# Reading a minibinder interface through its side chains

A tryptophan lies within this binding site, among tyrosines, phenylalanines and aliphatic side chains on helices, with charged loop residues nearby. The target is the RZZ complex subunit KNTC1/ROD C-terminal domain-containing protein from Bruchini, possibly just one domain of it. The binder has 63 residues and meets it with two helices.

Target sequence: MGNLCMMYTIEDVRYWNFIVNNAIKLNMVRELKTYVEFLREKCDRTQLYQIAWQAIVEDAFHQASIASSDNLEERLISNFLMLQSCPVSQSLNYEKIMQLCQNLGKHEYAALLLQYVPEERRNRFYEYFSTKNSILRDLEKLEMRGLCGTKKVRQWLSSR

Starting binder: SKEKALAEEEAKIKKELIKLIKELKKLVSSSDDSDDSLEEQRKILRKIFHALQIYFKVKAELQ

Co-folded model of the target and the binder:
């Protein structure tokens, strides 16, 4: 039986998950982001920081996936702009989010997430994305809309 | 000592955080989604975020 104080510390992942999930449910994502940035600035709590950002990003893409089709493109662009400001973007798990984009027929958005996937895990996706019609052209269109990483992904897909 | 005073402050803040989390859990479990209940939940959550700021500042000074 562990120390009861250790089970109820605020560093307990269960307490942090509860706080994060309720902040999202109560539409307090902006306030959550503010405190998450404070955590990075004042202490080295990488796991808590990653948990919060993973939940924020997953929620943003989920909300885009259930929104009206008229708003889908704008919501996806906004979500990628948010990822550009996310300091732990390369530590997140994107498999659910990539599947969401693929299910929506947005293969260029799914491919663009590869910029945040470590190179050793990226190779398994090469044949899938390199065979998608117009993917290089679609990525170029996203570049014109101001999304970062499009050149990197286009180069990776075309360099083989 | 300064370290003892900081450790006592950390313990007080931790107790307050646990109390606030328990209060929020109680409201959430009641399934009351009235505007008054939701606003109370937001107020508690703001208090939790404020207390978290203080807690991590104190912990940083203890290192």
């Amino acid at each position: 039986m562990g120390n009861l104080c250790m089970m109820y510390t605020i560093e307990d992942v269960r307490y942090w998950n509860f706080i994060v999930n309720n902040a999202i449910k109560l539409n307090m994502v902006r306030e959550l982001k503010t405190y998450v940035e404070f955590l990075r600035e004042k202490c080295d709590r990488t796991q808590l920081y990653q948990i919060a950002w993973q939940a924020i990003v997953e929620d943003a893409f989920h909300q885009a996936s259930i929104a009206s089709s008229d708003n889908l493109e704008e919501r996806l662009i906004s979500n990628f702009l948010m990822l550009q400001s996310c300091p732990v973007s390369q530590s997140l798990n994107y498999e659910k989010i990539m599947q969401l984009c693929q299910n929506l027929g947005k293969h260029e958005y799914a491919a663009l997430l590869l910029q945040y996937v470590p190179e050793e895990r990226r190779n398994r996706f090469y044949e899938y994305f390199s065979t998608k019609n117009s993917i290089l052209r679609d990525l170029e269109k996203l570049e014109m809309r101001g999304l970062c990483g499009t050149k990197k992904v286009r180069q990776w897909l075309s360099s083989r | 000592s300064k370290e003892k005073a900081l450790a006592e402050e950390e313990a007080k803040i931790k107790k307050e955080l646990i109390k606030l989390i328990k209060e929020l859990k109680k409201l959430v479990s009641s399934s009351d989604d009235s505007d008054d209940s939701l606003e109370e939940q937001r107020k508690i959550l703001r208090k939790i975020f404020h207390a978290l700021q203080i807690y991590f500042k104190v912990k940083a000074e203890l290192q």

All structures and binding effects here come from calculation rather than experiment. Each step applies mutations to the reference, the best design so far, and is compared with it. Mutations are always in the binder.

## Step 1

How does K25A + Q53K, one mutation in each helix, compare with the starting design?

Result: The pair is predicted to be neutral and is not kept. Alanine still touches target F18, and lysine lies against target Y35 and F38 as glutamine did. Both contacts seem indifferent to these changes in charge.

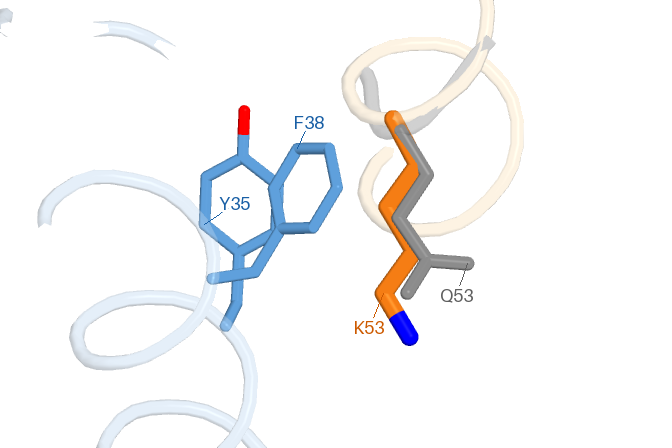
Q53K beside target Y35 and F38, with the old side chain gray, the new one orange and target residues blue. Each close-up shows one of several predicted models, with close polar atoms joined by dashes; the text follows the consensus of the predictions, so the two can differ.

## Step 2

What happens with L24V in helix 1 and Y55D in helix 2?

Result: The design ranks about the same, so the reference stands. Valine keeps leucine's contact with target F18, but aspartate gives up tyrosine's contact with target I10. The binder shifts, losing the salt bridge from its K59 to target E11, while its F56 reaches target F38, perhaps in compensation.

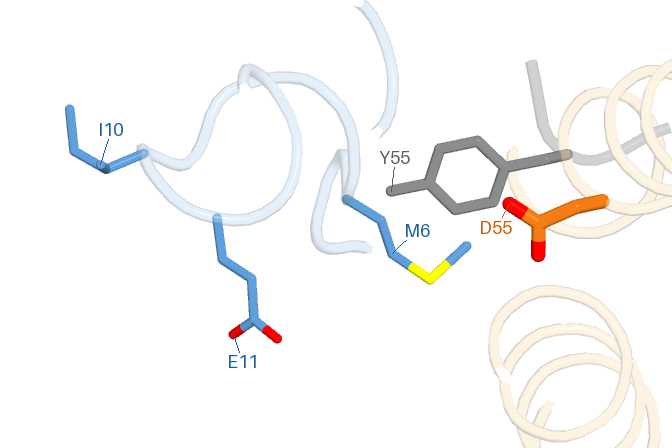
Y55D with target M6, I10 and E11.

## Step 3

How does L45H + R46F, at neighboring positions in helix 2, fare?

Result: The calculation has no preference, and neither mutation is retained. Histidine keeps leucine's contacts with target A23 and M28, adds I19 and hydrogen-bonds to N22. Phenylalanine rests against target M28 and E31, which arginine only grazed. Losses elsewhere, including binder F49's contact with target A23, may cancel these gains.

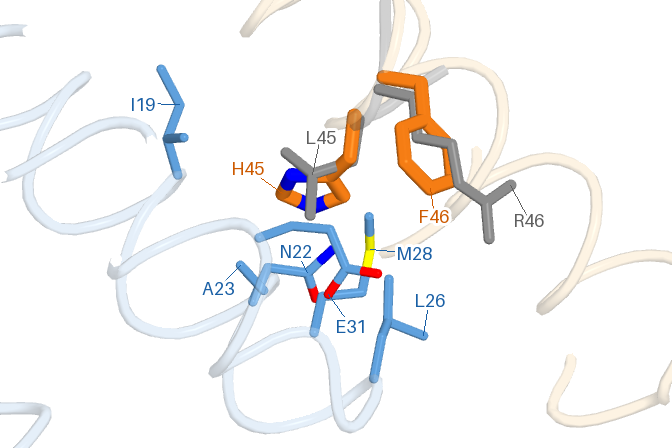
L45H + R46F with target I19, N22, A23, L26, M28 and E31.

## Step 4

What is the effect of K57I + A60G, near the end of helix 2?

Result: The predicted effect is neutral, leaving the reference unchanged. Isoleucine meets target F38 just as lysine did, and glycine loses only alanine's marginal contact with target K42. A more hydrophobic residue at 57 brings no evident gain.

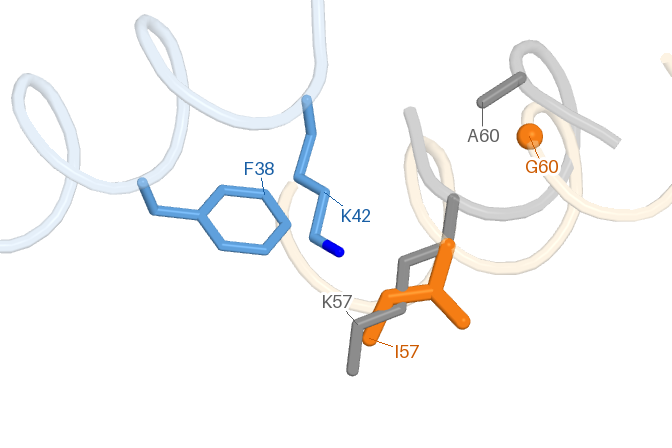
K57I + A60G with target F38 and K42.

## Step 5

Where does F49Y + L52G, in the middle of helix 2, rank?

Result: It ranks far lower and is discarded. Binder F49 reached target I19, A23, L32 and Y35; tyrosine keeps the last two and adds E31, but loses I19 and A23. Its hydroxyl may suit this hydrophobic patch poorly. Glycine removes leucine's light contacts with target I10, W16 and I19 and can destabilize a helix, so either mutation could be responsible.

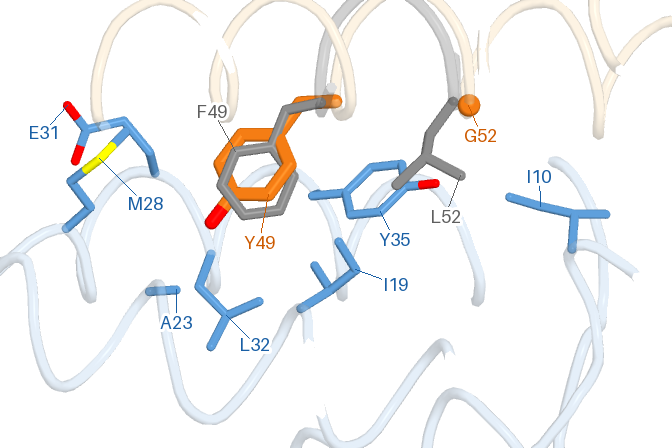
F49Y + L52G with target I10, I19, A23, M28, E31, L32 and Y35.

## Step 6

What does the calculation make of K25F + Y55E?

Result: The ranking is essentially unchanged, and so is the reference. Phenylalanine takes over lysine's contact with target F18, with no apparent reward for pairing two rings. Glutamate at 55, like aspartate earlier, leaves target I10 as the binder shifts. Binder K59 loses both its salt bridge to target E11 and its potentially repulsive proximity to target R45.

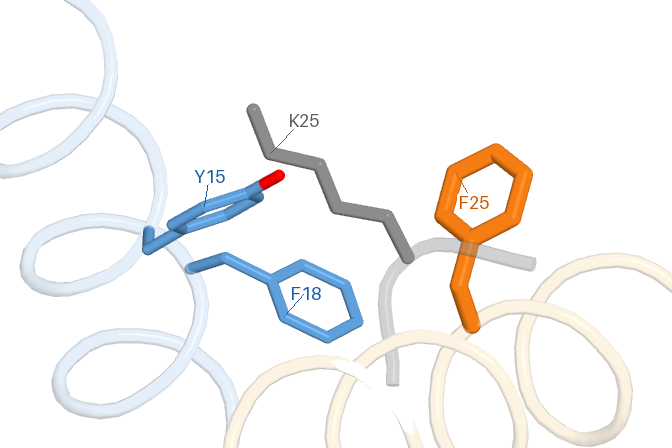
K25F with target Y15 and F18.

## Step 7

How does L45W + H50V, both in helix 2, compare?

Result: The pair is strongly disfavored by the calculation and is dropped. Tryptophan extends beyond leucine's partners, target A23 and M28, to I19, E31 and L32, and hydrogen-bonds to the I19 backbone. Meanwhile, binder F49 loses target I19, A23 and L32, suggesting that the bulky ring crowds out its neighbor. Position 50 has no stable target contact either way, though an indirect effect is possible.

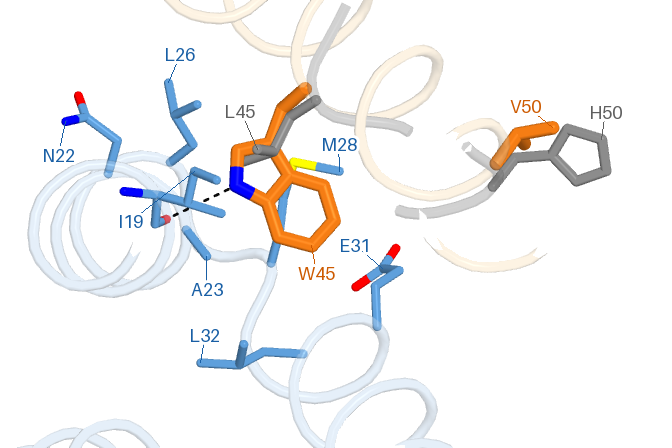
L45W + H50V with target I19, N22, A23, L26, M28, E31 and L32.

## Step 8

What follows from Q53K + F56Q, a turn apart in helix 2?

Result: The design ranks better and becomes the reference. Binder F56 lay against target L39, C43 and R45. Glutamine keeps L39, adds Y35 and F38, and hydrogen-bonds to target E11 and Y35, so an amide may suit this partly polar edge. Lysine at 53 keeps glutamine's contacts with target Y35 and F38. Its appearance in neutral step 1 points toward F56Q as the cause, without isolating it.

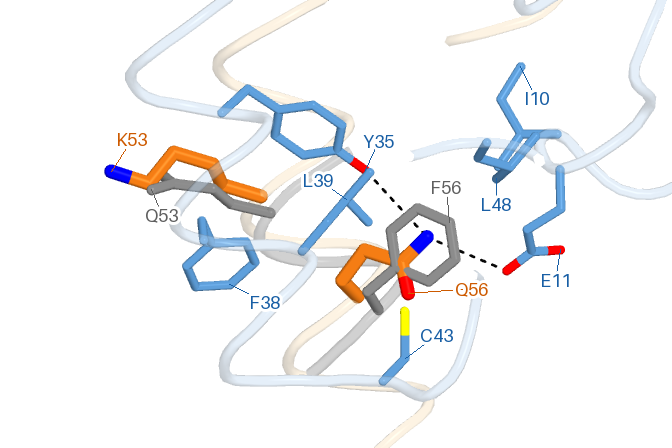
Q53K + F56Q with target I10, E11, Y35, F38, L39, C43 and L48.

## Step 9

How do two aromatic mutations, K25Y + L52F, fare?

Result: They are predicted to be deleterious and are not kept. Tyrosine preserves the contact with target F18. At 52, phenylalanine trades leucine's contact with target I10 for W16 while staying against Y35, and binder Q56 loses its hydrogen bond to that tyrosine. Since position 25 accepted a ring earlier, bulk at 52 is the likelier cause.

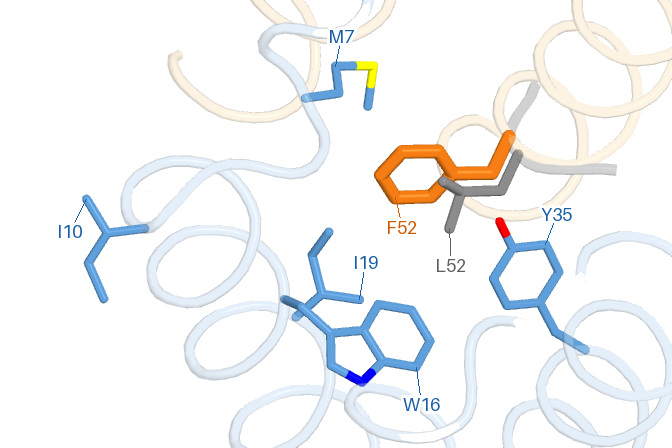
L52F with target M7, I10, W16, I19 and Y35.

## Step 10

What is predicted for L24G + F49L, which shortens a side chain in each helix?

Result: The predicted effect is negative, and the reference holds. Glycine only brushes target F18, where leucine made firm contact. Leucine at 49 keeps target E31 and Y35 but misses I19, A23 and L32, and binder Q56 loses its hydrogen bond to target Y35. Reduced hydrophobic burial at either position could explain the decline.

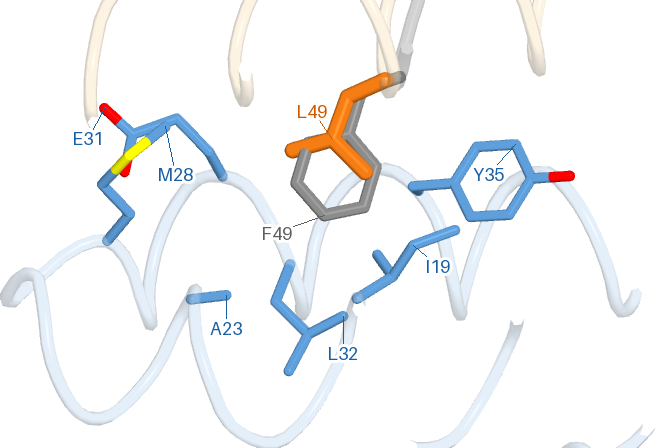
F49L with target I19, A23, M28, E31, L32 and Y35.

## Step 11

How does I21F in helix 1 with L52I in helix 2 rank?

Result: This design ranks much worse and is set aside. Phenylalanine touches target Y15 and F18, as isoleucine did. At 52, isoleucine contacts target W16 in place of I10 and Y35, and binder Q56 also loses Y35. Branching close to the backbone may fit poorly here, though the two mutations are not separated.

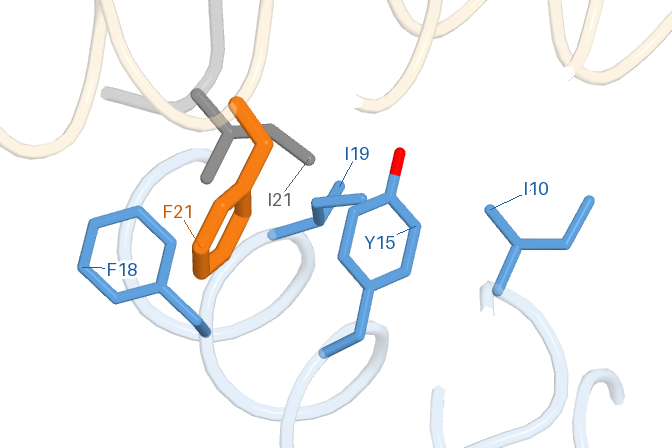
I21F with target I10, Y15, F18 and I19.

## Step 12

What does I48N + Y55M, both in helix 2, do?

Result: The calculation disfavors the pair, so it is not carried forward. Asparagine keeps isoleucine's contact with target I19 and adds a hydrogen bond to Y15, while methionine has less contact with target I10 than tyrosine had. Binder Q56 again loses target Y35. Since position 55 tolerated losing I10 before, polarity at 48 or the change at Q56 may matter more.

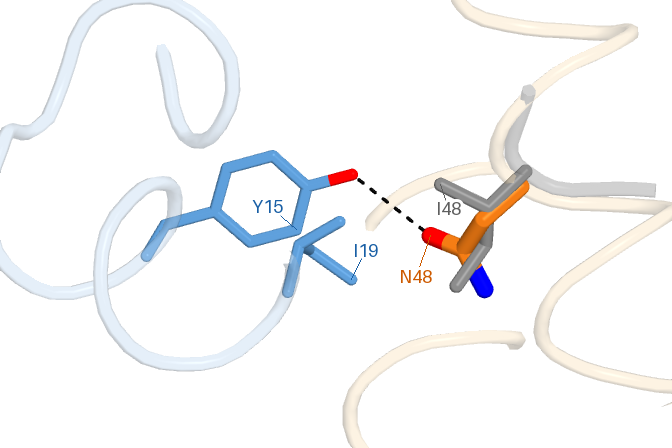
I48N with target Y15 and I19.

## Step 13

Where does I21F + L52D rank against the reference?

Result: It ranks higher and becomes the new reference. Aspartate gives up leucine's contact with target I10 but touches W16, hydrogen-bonds to Y35 and forms a salt bridge with target R45. The binder shifts, and its F21 adds target M7, Y8 and I19 to isoleucine's Y15 and F18. Binder K14 gains a salt bridge with target E11.

This design differs from step 11 only at 52, so with F21 present, aspartate is clearly favored over isoleucine, probably for its polar partners. What I21F itself contributes remains unknown.

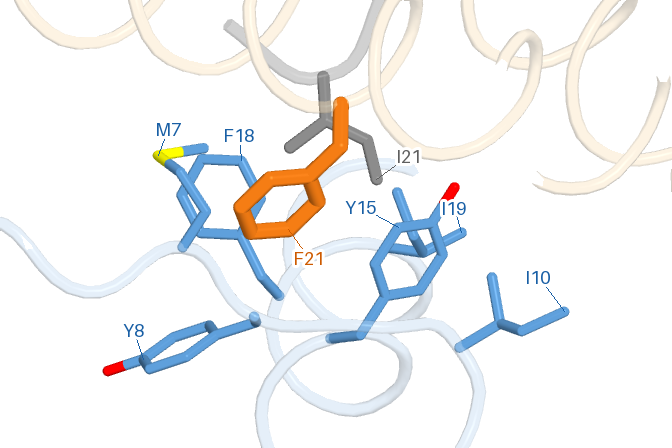
I21F with target M7, Y8, I10, Y15, F18 and I19.

## Step 14

What is the effect of D33E in the connecting loop with K57T in helix 2?

Result: These mutations are predicted to be neutral and are not adopted. Neither acid at 33 has a lasting target contact. Threonine retains little of lysine's contact with target F38, which suggests that this contact contributes little.

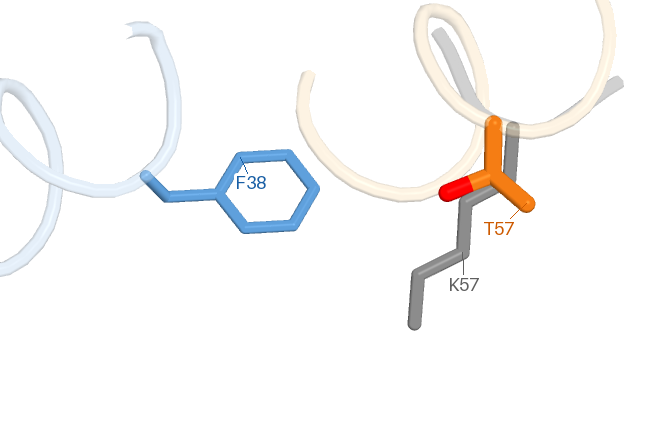
K57T with target F38.

## Step 15

How does F49L + K57H, both in helix 2, compare?

Result: The design ranks lower, and the reference stays. Leucine keeps target Y35 but loses phenylalanine's contacts with I19 and L32, and binder Q56 loses a hydrogen bond it now makes to target D44. Histidine scarcely reaches target F38, but threonine did the same without penalty, making F49L the more probable cause.

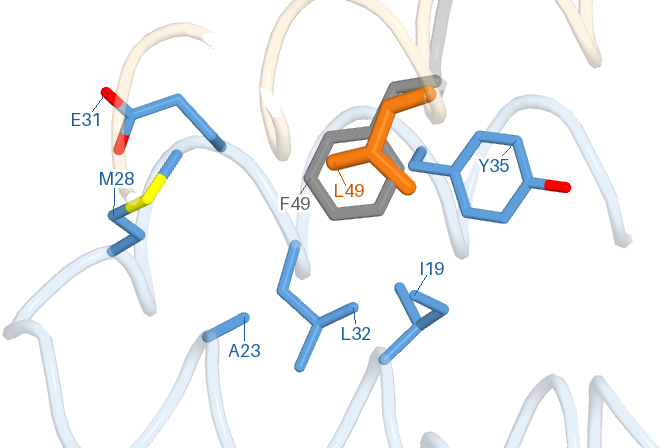
F49L with target I19, A23, M28, E31, L32 and Y35.

## Step 16

What happens with L24F + L45S, enlarging one leucine and shrinking another?

Result: The predicted effect is negative, and both are rejected. Phenylalanine spreads from target F18 to I19, N22 and L26, while binder F21 loses F18. Serine keeps only target M28, giving up I19, N22 and A23. Crowding at 24, unfilled space at 45, or both could account for the result.

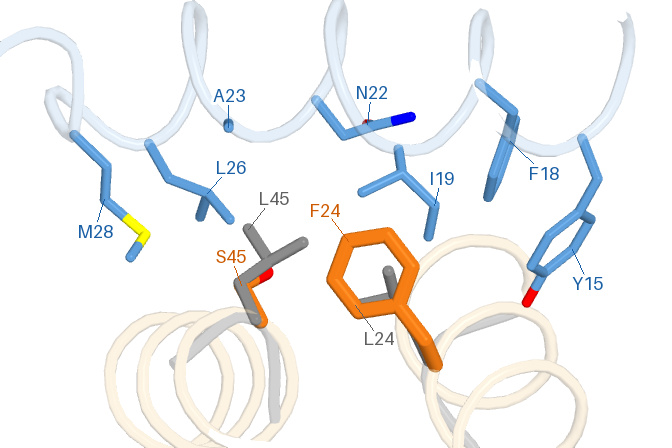
L24F + L45S with target Y15, F18, I19, N22, A23, L26 and M28.

## Step 17

How does V28I in helix 1 with D52F in helix 2 fare?

Result: The pair is predicted to be strongly deleterious and is not kept. Isoleucine loses valine's contact with target F18 and just skims N22. Phenylalanine touches target Y15, W16, I19 and L48 but forfeits aspartate's hydrogen bond to Y35 and salt bridge with R45. The binder shifts, and its K14 and L17 leave target I10. Losing the polar anchor is a plausible cause, although V28I may contribute.

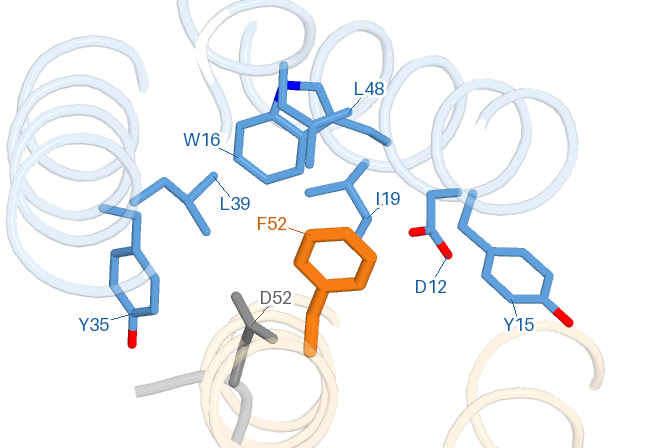
D52F with target D12, Y15, W16, I19, Y35, L39 and L48.

## The best design and what the target wants

The best design comes from step 13 and carries I21F + L52D + Q53K + F56Q. It ranks far better than the start, and its interface is predicted with confidence.

Final binder: SKEKALAEEEAKIKKELIKLFKELKKLVSSSDDSDDSLEEQRKILRKIFHADKIYQKVKAELQ

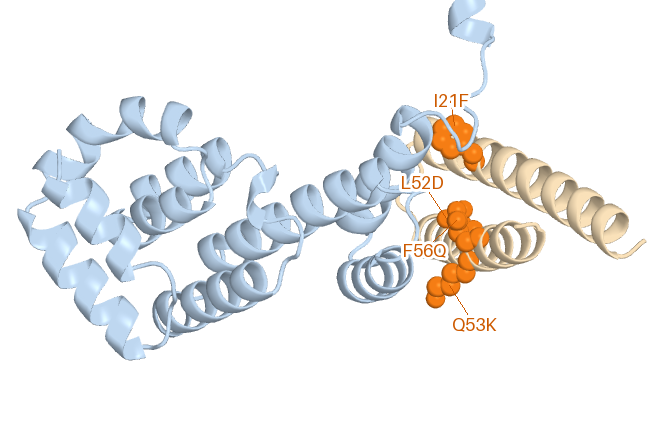
The final complex, with the target pale blue, the binder pale orange and side chains that differ from the start as orange spheres.

The predictions favor a hydrophobic center with well-placed polar partners beside it. Because mutations came in pairs, most preferences are inferences.

In the center, binder F49 covers target I19, L32 and Y35, and every design replacing it ranks lower. Binder position 45 suits a medium side chain against target A23 and M28: leucine, or possibly histidine. On helix 1, F21 spreads over target M7, Y8, Y15, F18 and I19, while leucine or valine at 24 meets F18.

On the polar side, the calculation favors aspartate at binder 52, paired with target Y35 and R45. It also appears to favor glutamine at 56, which hydrogen-bonds to target D44 in the final model. Binder positions 25, 55 and 57 look more forgiving.

The predictions argue against glycine, isoleucine or phenylalanine at binder 52, tryptophan or serine at 45, and leucine or tyrosine at 49. They caution more tentatively against glycine or phenylalanine at 24 and asparagine at 48. A larger side chain that reaches more of this target is not necessarily favored, especially when it displaces a neighbor or costs a polar interaction.